The target was a phosphoglycerate mutase from unclassified Euryarchaeota, and the binder was a 63-residue miniprotein. All structures here were computed, and every verdict on binding came from scoring those models rather than from measurement.

Target sequence: MTTLVLIRHGEIQRPTDTSNFDPAPLTDRGRSQVEGLVDHWPADPPKVLYASPLLRAIQSAQVLGDRFGLPTIINPCLREWAADATGIPQPEYVALEDRAWADLAWVPPSGESLAALGPRARSCLEAIAQAHPGETVAVVGHGTHFSVVTAELRGVRPTEEYKASIGFAHAAILASGSSLRLVRDFARYGPAV

Starting binder: MDEVLKSFPENEWRLGKNYEVKVELEEDGKTFKLKIKNKKTGEETELYFVYDESKDQWILIKK

Structure prediction before any mutation:
């Protein structure tokens, strides 16, 4: 049985003129949030570490890797969902995001539907678990990505409210036997910062 | 080498005009340095990667 610890990245230096956060680095507070999780780690120490290719996930994984003495495997299927790939202003992005949550099958003009994210997110985590039988694996990713796969494992419709409840450096625990199962939902393990 | 770099992690990024990104091969011939500059603040970030050919995976390493 493989244990997956899913980790939302830490707080980022948010640009003010675009919804495109792919190159946005962690803040000092974001780094501290991830350090807090590591100091209060909720599982066996990981033997393997994966991250999304986005900078905020990479830098969060760097904190884990430095502490646990692990290299970070970059896995593109962990990348965050986007309602828009072009970097439109935040208010316009929010409008597309609202529509996508209201109709999971709706395909945004320059983005991905939430219905399309589901199979990608599940397939991604299943492949990671299958590659590491009997190990504890840390997986650094994103709120929307994780919220959709976790809702599916709970047998419920993905909602924006649940996604919004997953804070920076929150962690959830999955177990993989014959299939993935949610063992412990997202929670904060370090001090509030 | 050009084909390997097509899968480099920053190619997954939607770059705007606010950032400069540069990839350099280090003296060891196997480590790639990713340099990111925020053009508005001047802040710089450096990350180091190696490519694992056997698994077709990019690995973030500690310098």
């Amino acid at each position: 049985m493989t244990t997956l610890v899913l980790i939302r990245h830490g707080e980022i230096q948010r640009p003010t003129d675009t919804s495109n956060f792919d190159p946005a680095p962690l803040t000092d507070r974001g780094r501290s949030q991830v350090e807090g999780l590591v100091d209060h780690w909720p599982a066996d120490p990981p033997k393997v570490l994966y991250a999304s290719p986005l900078l905020r996930a990479i830098q969060s994984a760097q904190v884990l890797g430095d502490r646990f003495g692990l290299p970070t495997i970059i896995n593109p299927c962990l990348r965050e969902w986007a309602a828009d790939a072009t970097g439109i202003p935040q208010p316009e992005y929010v409008a597309l995001e609202d529509r996508a949550w209201a109709d999971l099958a709706w395909v945004p003009p320059s983005g991905e539907s939430l219905a399309a994210l589901g199979p990608r997110a599940r397939s991604c985590l299943e492949a990671i678990a299958q590659a590491h039988p009997g190990e504890t694996v840390a997986v650094v990713g994103h709120g929307t990505h994780f919220s959709v796969v976790t809702a599916e494992l709970r047998g419920v419709r993905p909602t924006e409210e649940y996604k919004a409840s997953i804070g920076f450096a929150h962690a959830a625990i999955l177990a993989s036997g014959s299939s993935l199962r949610l063992v412990r939902d997202f929670a904060r393990y370090g001090p509030a910062v | 080498m050009d084909e390997v770099l097509k899968s480099f992690p920053e190619n997954e990024w939607r770059l705007g005009k606010n950032y400069e990104v540069k990839v350099e091969l280090e003296e060891d011939g196997k480590t790639f340095k990713l340099k990111i500059k925020n053009k508005k603040t001047g802040e710089e970030t450096e990350l180091y990667f190696v490519y694992d050919e056997s698994k077709d995976q990019w690995i973030l390493i500690k310098k």

In the starting model, the binder's fourth strand paired with a target strand, Trp58 and Leu60 making backbone hydrogen bonds to target Ile74 and Thr72. Binder Ile36, Leu47 and Phe49 covered target Leu55, Ile58 and Ile74, respectively, and Pro9 also met Ile74. A binder loop reached across the target's loops: Glu12 formed a salt bridge with target Arg79, Trp13 lay against target Asp22, Pro23, Leu54 and Leu55, and Arg14 formed a salt bridge with Asp22. This design was the first baseline.

## Variant 1

P9M+E12R+L47I was scored against the baseline, and its predicted binding was far worse. Binder Met9 lost target Ile74, although Ile47 added contact with target Leu55. Arg12 paired with target Asp22 but placed a positive charge near Arg79, formerly its salt-bridge partner. Binder Trp13 and Arg14 also lost hydrogen bonds, suggesting a disturbed loop.

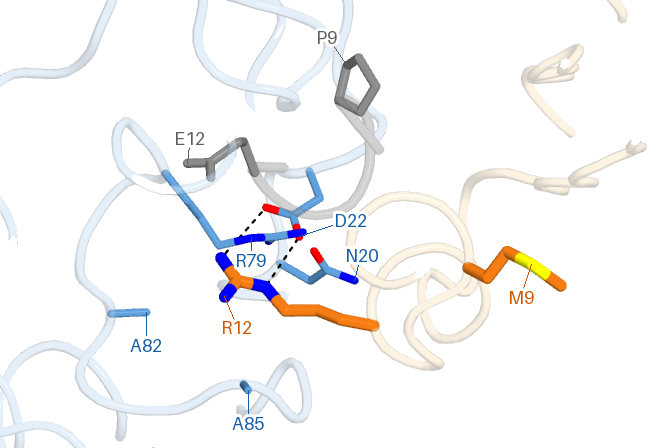
E12R and P9M near target Asp22 and Arg79, with the old binder laid onto the new pose (old side chains gray, new ones orange, target residues blue). Only one of the repeated predictions is pictured each time, with dashes for its possible hydrogen bonds; a bond that most other predictions lack is treated as absent in the text.

## Variant 2

Versus the baseline, N18V+I36M was predicted to bind far worse. No reliable pose emerged. Valine could not reproduce a side-chain hydrogen bond from binder Asn18 to target Asp17, and flexible methionine may have fitted target Leu55 less well than isoleucine.

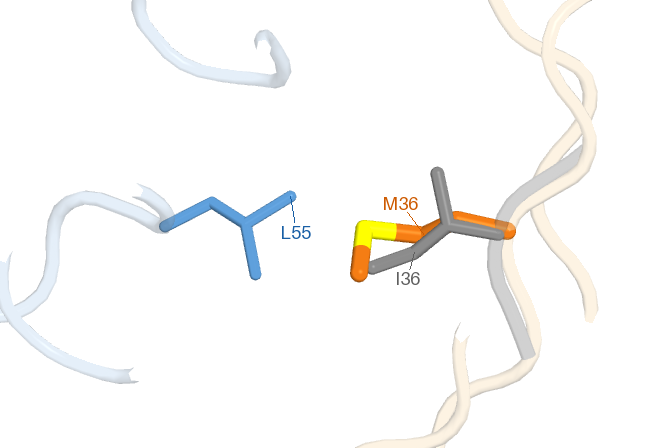
I36M beside target Leu55, with the variant laid onto the earlier pose.

## Variant 3

In terms of predicted binding, E12Y+F49W was a large step backward. Binder Tyr12 kept its backbone hydrogen bond to target Arg79 but lost the salt bridge. Both new rings reached further, Tyr12 to target Pro76 and Trp49 to target Ile58, so the contacts did not readily explain so large a drop.

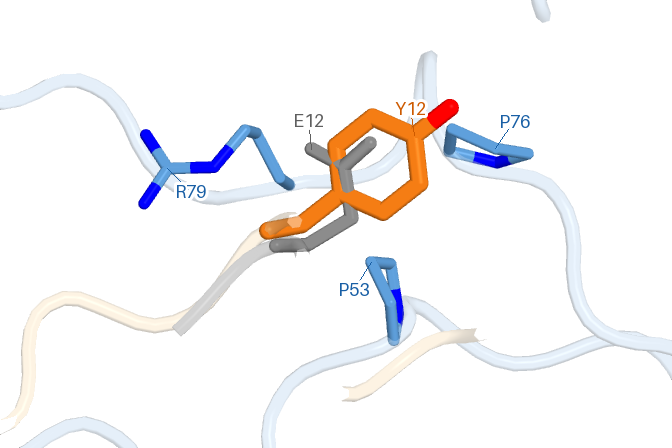
E12Y with target Pro53, Pro76 and Arg79.

## Variant 4

The computed binding of P9G+R14K was judged far worse than the baseline's. The pose shifted, and neither new residue held a steady contact. Lysine preserved the charge of binder Arg14 but not its bonds to target Asn20, Asp22 and Asp84, while glycine may have loosened the loop.

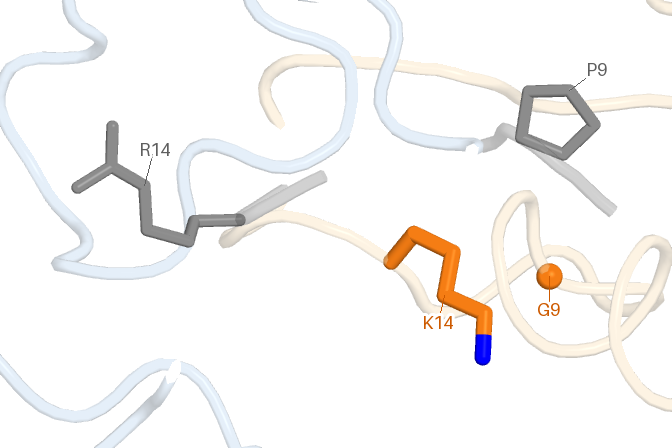
R14K and P9G, with the old binder laid onto the new pose and no target residue close enough to draw.

## Variant 5

Against the baseline, Y19L+L60V+K62Y was expected to bind far worse. The model could not place it with confidence. Binder Tyr19 had rested on target Pro23, and Leu60 on target Ile58, Gln62 and Thr72. Smaller side chains may have left gaps, though Tyr62, replacing a lysine that only grazed target Asp66, could also have contributed.

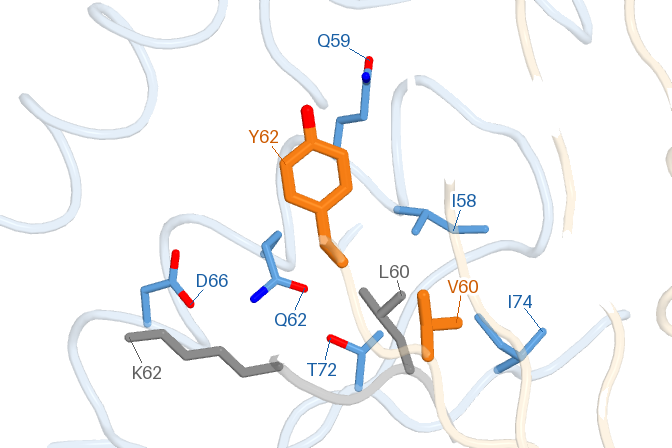
L60V and K62Y near target Ile58, Gln62, Asp66 and Thr72.

## Variant 6

For modelled binding, I36L+K62R was a large setback. It yielded no dependable pose, although both substitutions were conservative. Binder Ile36 had contacted target Leu55, whereas Lys62 was marginal. Position 36 may need isoleucine's shape, but neither change was tested alone.

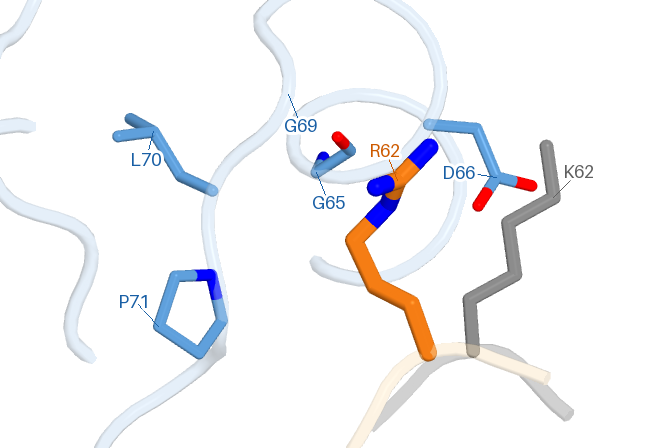
K62R near target Asp66 and Pro71.

## Variant 7

When Y19L+F49Q+K62Q was scored against the baseline, its predicted binding was worse. The binder adopted a different pose. Its Gln49 left target Ile74 to hydrogen-bond with Pro53 and Arg79, Leu19 left target Pro23 for a backbone bond to target Gln62, and binder Gln62 had no stable partner. The new polar contacts apparently did not repay the lost hydrophobic ones.

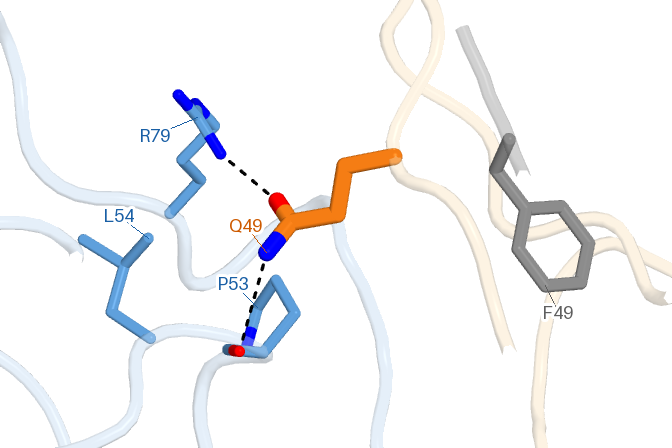
F49Q near target Pro53, Leu54 and Arg79, with the old binder laid onto the new pose.

## Variant 8

Versus the baseline, L15Q+F49M bound far worse in the prediction. Binder Met49 still met target Ile74, but Gln15 lost leucine's light touch on target Asn20 and Pro23. The pose shifted, taking binder Pro9 off Ile74 and Glu12 off target Pro53. Either hydrophobic original may have helped seat the loop.

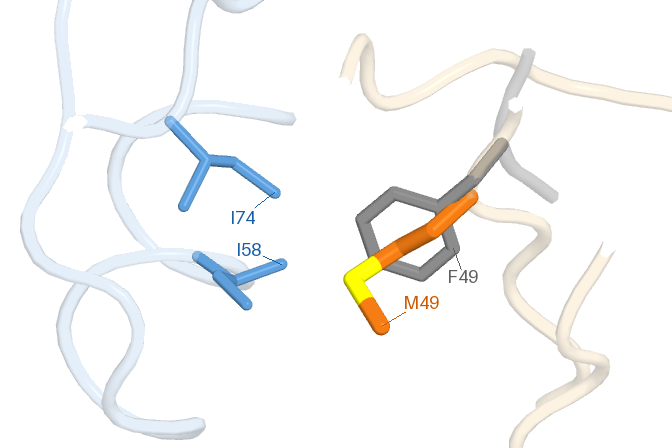
F49M with target Ile58 and Ile74.

## Variant 9

In predicted binding, P9S+E12M+R14N was about level with the baseline, and it was not kept. Binder Ser9 lost target Ile74, and the salt bridges from positions 12 and 14 disappeared. However, Met12 kept the backbone bond to target Arg79, and Asn14 kept those to target Asn20 and Asp22. Loop placement thus seemed to matter more than these charges.

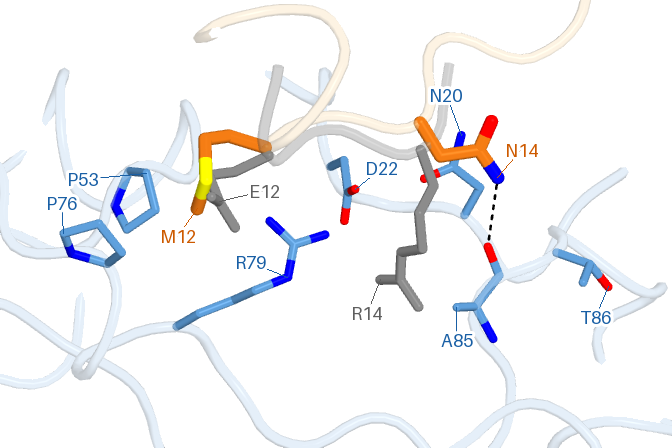
R14N and E12M near target Asn20, Asp22, Pro53 and Arg79.

## Variant 10

The modelled binding of R14E+E43K was judged worse than the baseline's. Binder Glu14 lost arginine's contacts, plausibly repelled by target Asp22 and Asp84, and Lys43 lost the hydrogen bond to target Gln13. The pose shifted, with binder Glu3 taking over from Glu12 at target Pro53 and Arg79.

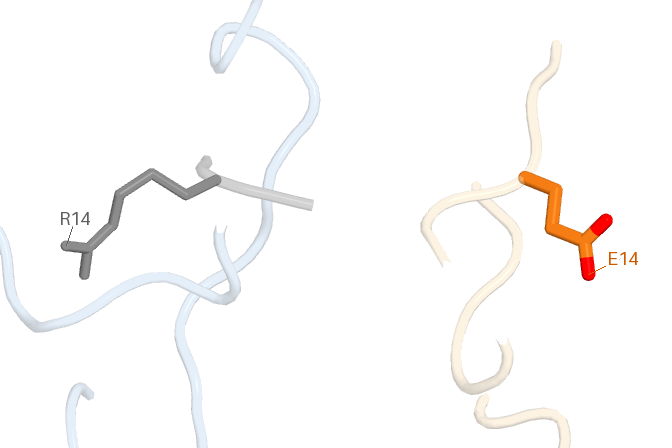
R14E, with the old binder laid onto the new pose and no target residue within drawing range.

## Variant 11

Compared with the baseline, R14Y+I59N was predicted to bind far worse. Its placement was too uncertain to interpret. The substitutions altered both ends of the interface: binder Arg14 had bonded to target Asn20 and Asp22, and Ile59 had covered the nonpolar target residues Pro71 and Ile73.

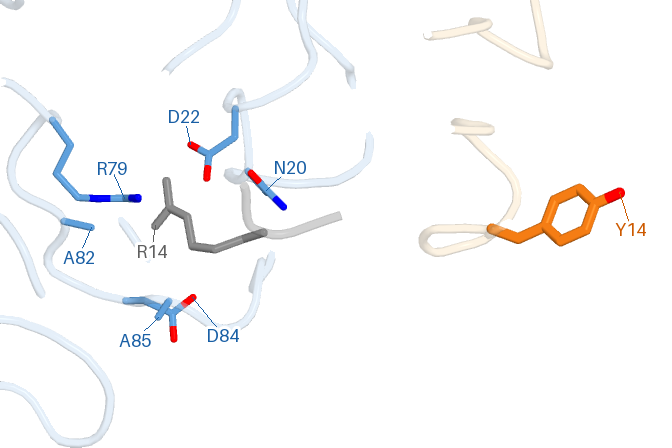
R14Y near target Asn20, Asp22 and Arg79, with the variant laid onto the earlier pose.

## Variant 12

In computed binding, R14Y+I59T was a large step down from the baseline. In a shifted pose, binder Tyr14 only brushed target Thr18 and Asn20, and Thr59 only brushed target Pro71 and Thr72. The ring may have fitted the polar site poorly, while threonine offered less nonpolar surface than isoleucine.

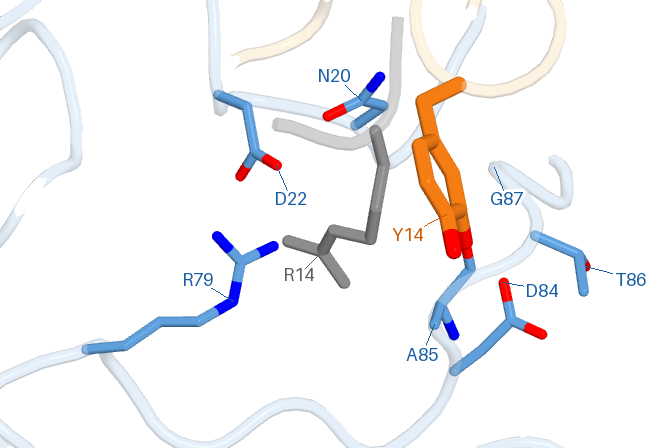
R14Y near target Asn20, Asp22 and Asp84.

## Variant 13

Y19W+E43S+L60I was scored against the baseline, and its predicted binding was better. Binder Trp19 extended beyond target Pro23 to Pro15, Phe21 and Ala24, and Ile60 added target Ile74 while keeping the strand pairing. Binder Arg14 and Gly16 gained backbone-to-backbone bonds with target Asp22 and Asn20. These gains apparently outweighed the losses, including position 43's bond to target Gln13 and Glu12's salt bridge. All three substitutions entered the new baseline.

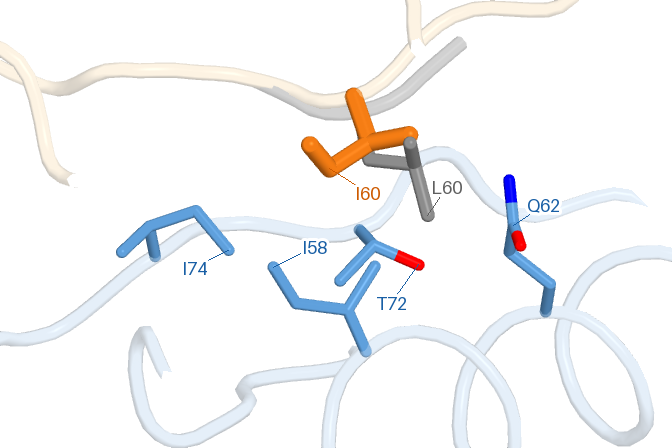
L60I with target Ile58, Gln62, Thr72 and Ile74.

## Variant 14

Versus the new baseline, W13Q+L15V was expected to bind worse. Binder Val15 still touched target Pro23, but Gln13 lost tryptophan's contacts with target Asp22, Pro23 and Leu55 and its hydrogen bond to the Pro53 backbone. Binder Arg14 also lost its backbone bonds to Asp22, suggesting that the indole had anchored the loop.

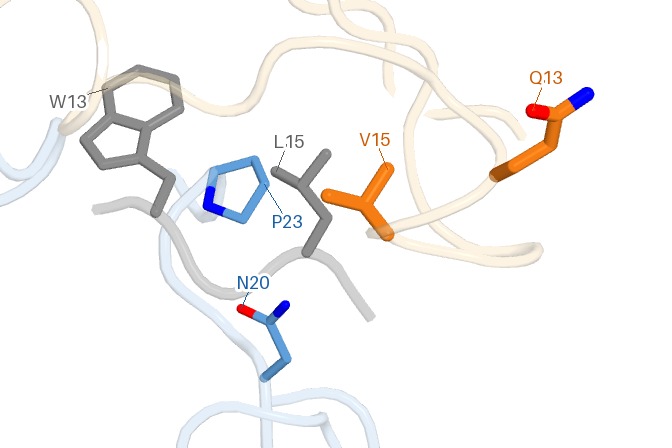
W13Q and L15V near target Asn20 and Pro23, with the old binder laid onto the new pose.

## Variant 15

In terms of predicted binding, R14E+N18Q+L47A fell far behind the baseline. No convincing pose was found. Binder Glu14 put an acid where arginine had bonded to target Asp22, and Ala47 removed most of the side chain covering target Leu55 and Ile58. Either seemed a likelier cause than replacing Asn18, which had scarcely reached target Asp17.

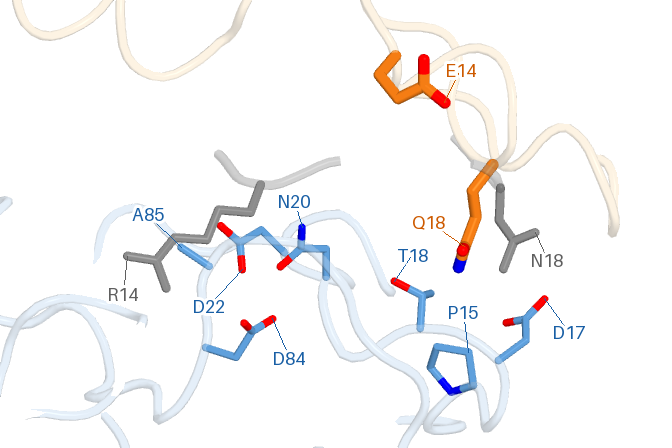
R14E and N18Q near target Asp17, Asn20 and Asp22, with the variant laid onto the earlier pose.

## Variant 16

The predicted binding of W13D+W19Y+I60L was judged far worse than the baseline's. Binder Asp13 gave up tryptophan's contacts and merely skimmed target Thr86, and Arg14 again lost its backbone bonds to target Asp22. The two reversions also narrowed the interface: Tyr19 retained only target Pro23, and Leu60 lost target Ile74.

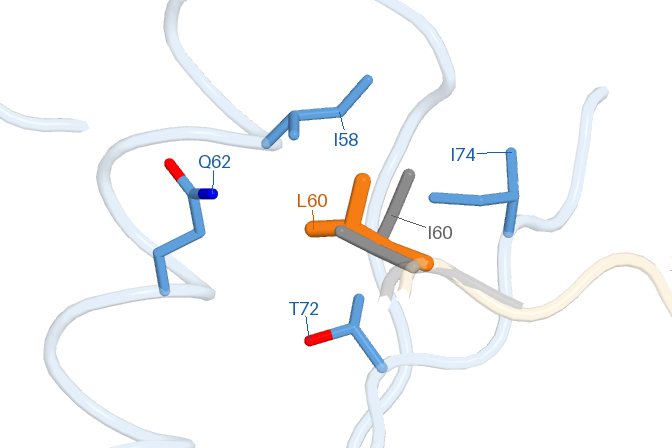
I60L with target Ile58, Gln62, Thr72 and Ile74.

## Variant 17

Versus the baseline, S43Q+I60N was predicted to bind better. Binder Asn60 lost target Ile74 but kept the contact with Ile58 and the backbone pairing with Thr72, and added a hydrogen bond to target Gln62. Binder Gln43 only grazed target Pro25, while Trp13 regained target Leu54 and Phe49 reached target Ile58. The new hydrogen bond was a plausible cause, though it was not isolated. Both substitutions were kept.

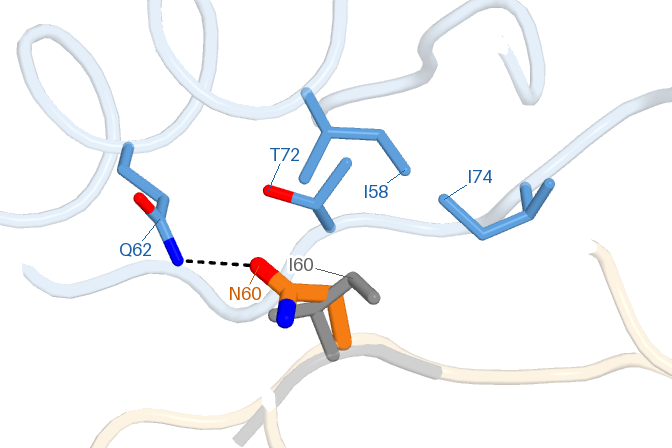
I60N with target Ile58, Gln62, Thr72 and Ile74.

## The best design

Variant 17 was the best overall, differing from the start by Y19W+E43Q+L60N. Its modelled interface was confident, and its predicted binding was far better than the starting design's.

Final binder: MDEVLKSFPENEWRLGKNWEVKVELEEDGKTFKLKIKNKKTGQETELYFVYDESKDQWINIKK

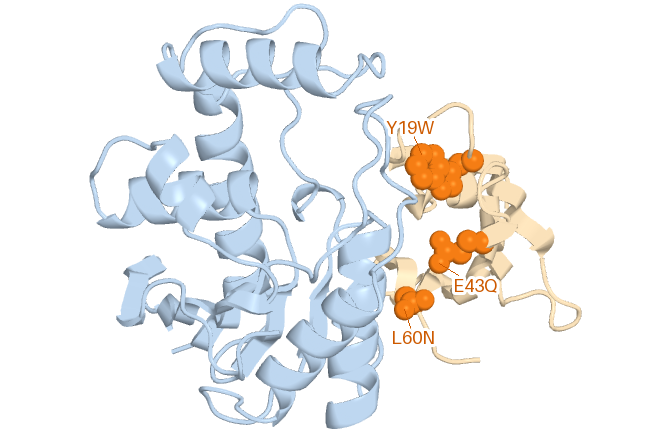
The final complex, with the target pale blue, the binder pale orange and the side chains changed from the start as orange spheres.

## What the target wanted

Because substitutions always came in groups, these preferences were inferred. The predictions favored backbone pairing of binder positions 58 and 60 with target Ile74 and Thr72, flanked by hydrophobic Ile36, Leu47, Phe49 and Ile59 over target Leu55, Ile58, Ile74 and Ile73. At binder position 60, they favored an amide able to hydrogen-bond with target Gln62.

Around target Pro23, they favored tryptophans at binder positions 13 and 19, and a loop whose backbone bonded to target Asn20, Asp22 and Arg79. Arginine or asparagine at binder position 14 supported that arrangement, whereas the starting salt bridges appeared dispensable.

The changes to avoid, by these predictions, were lysine, glutamate or tyrosine at binder position 14, polar replacements for Trp13, Phe49 or Ile59, and even conservative swaps at Ile36 or Leu47.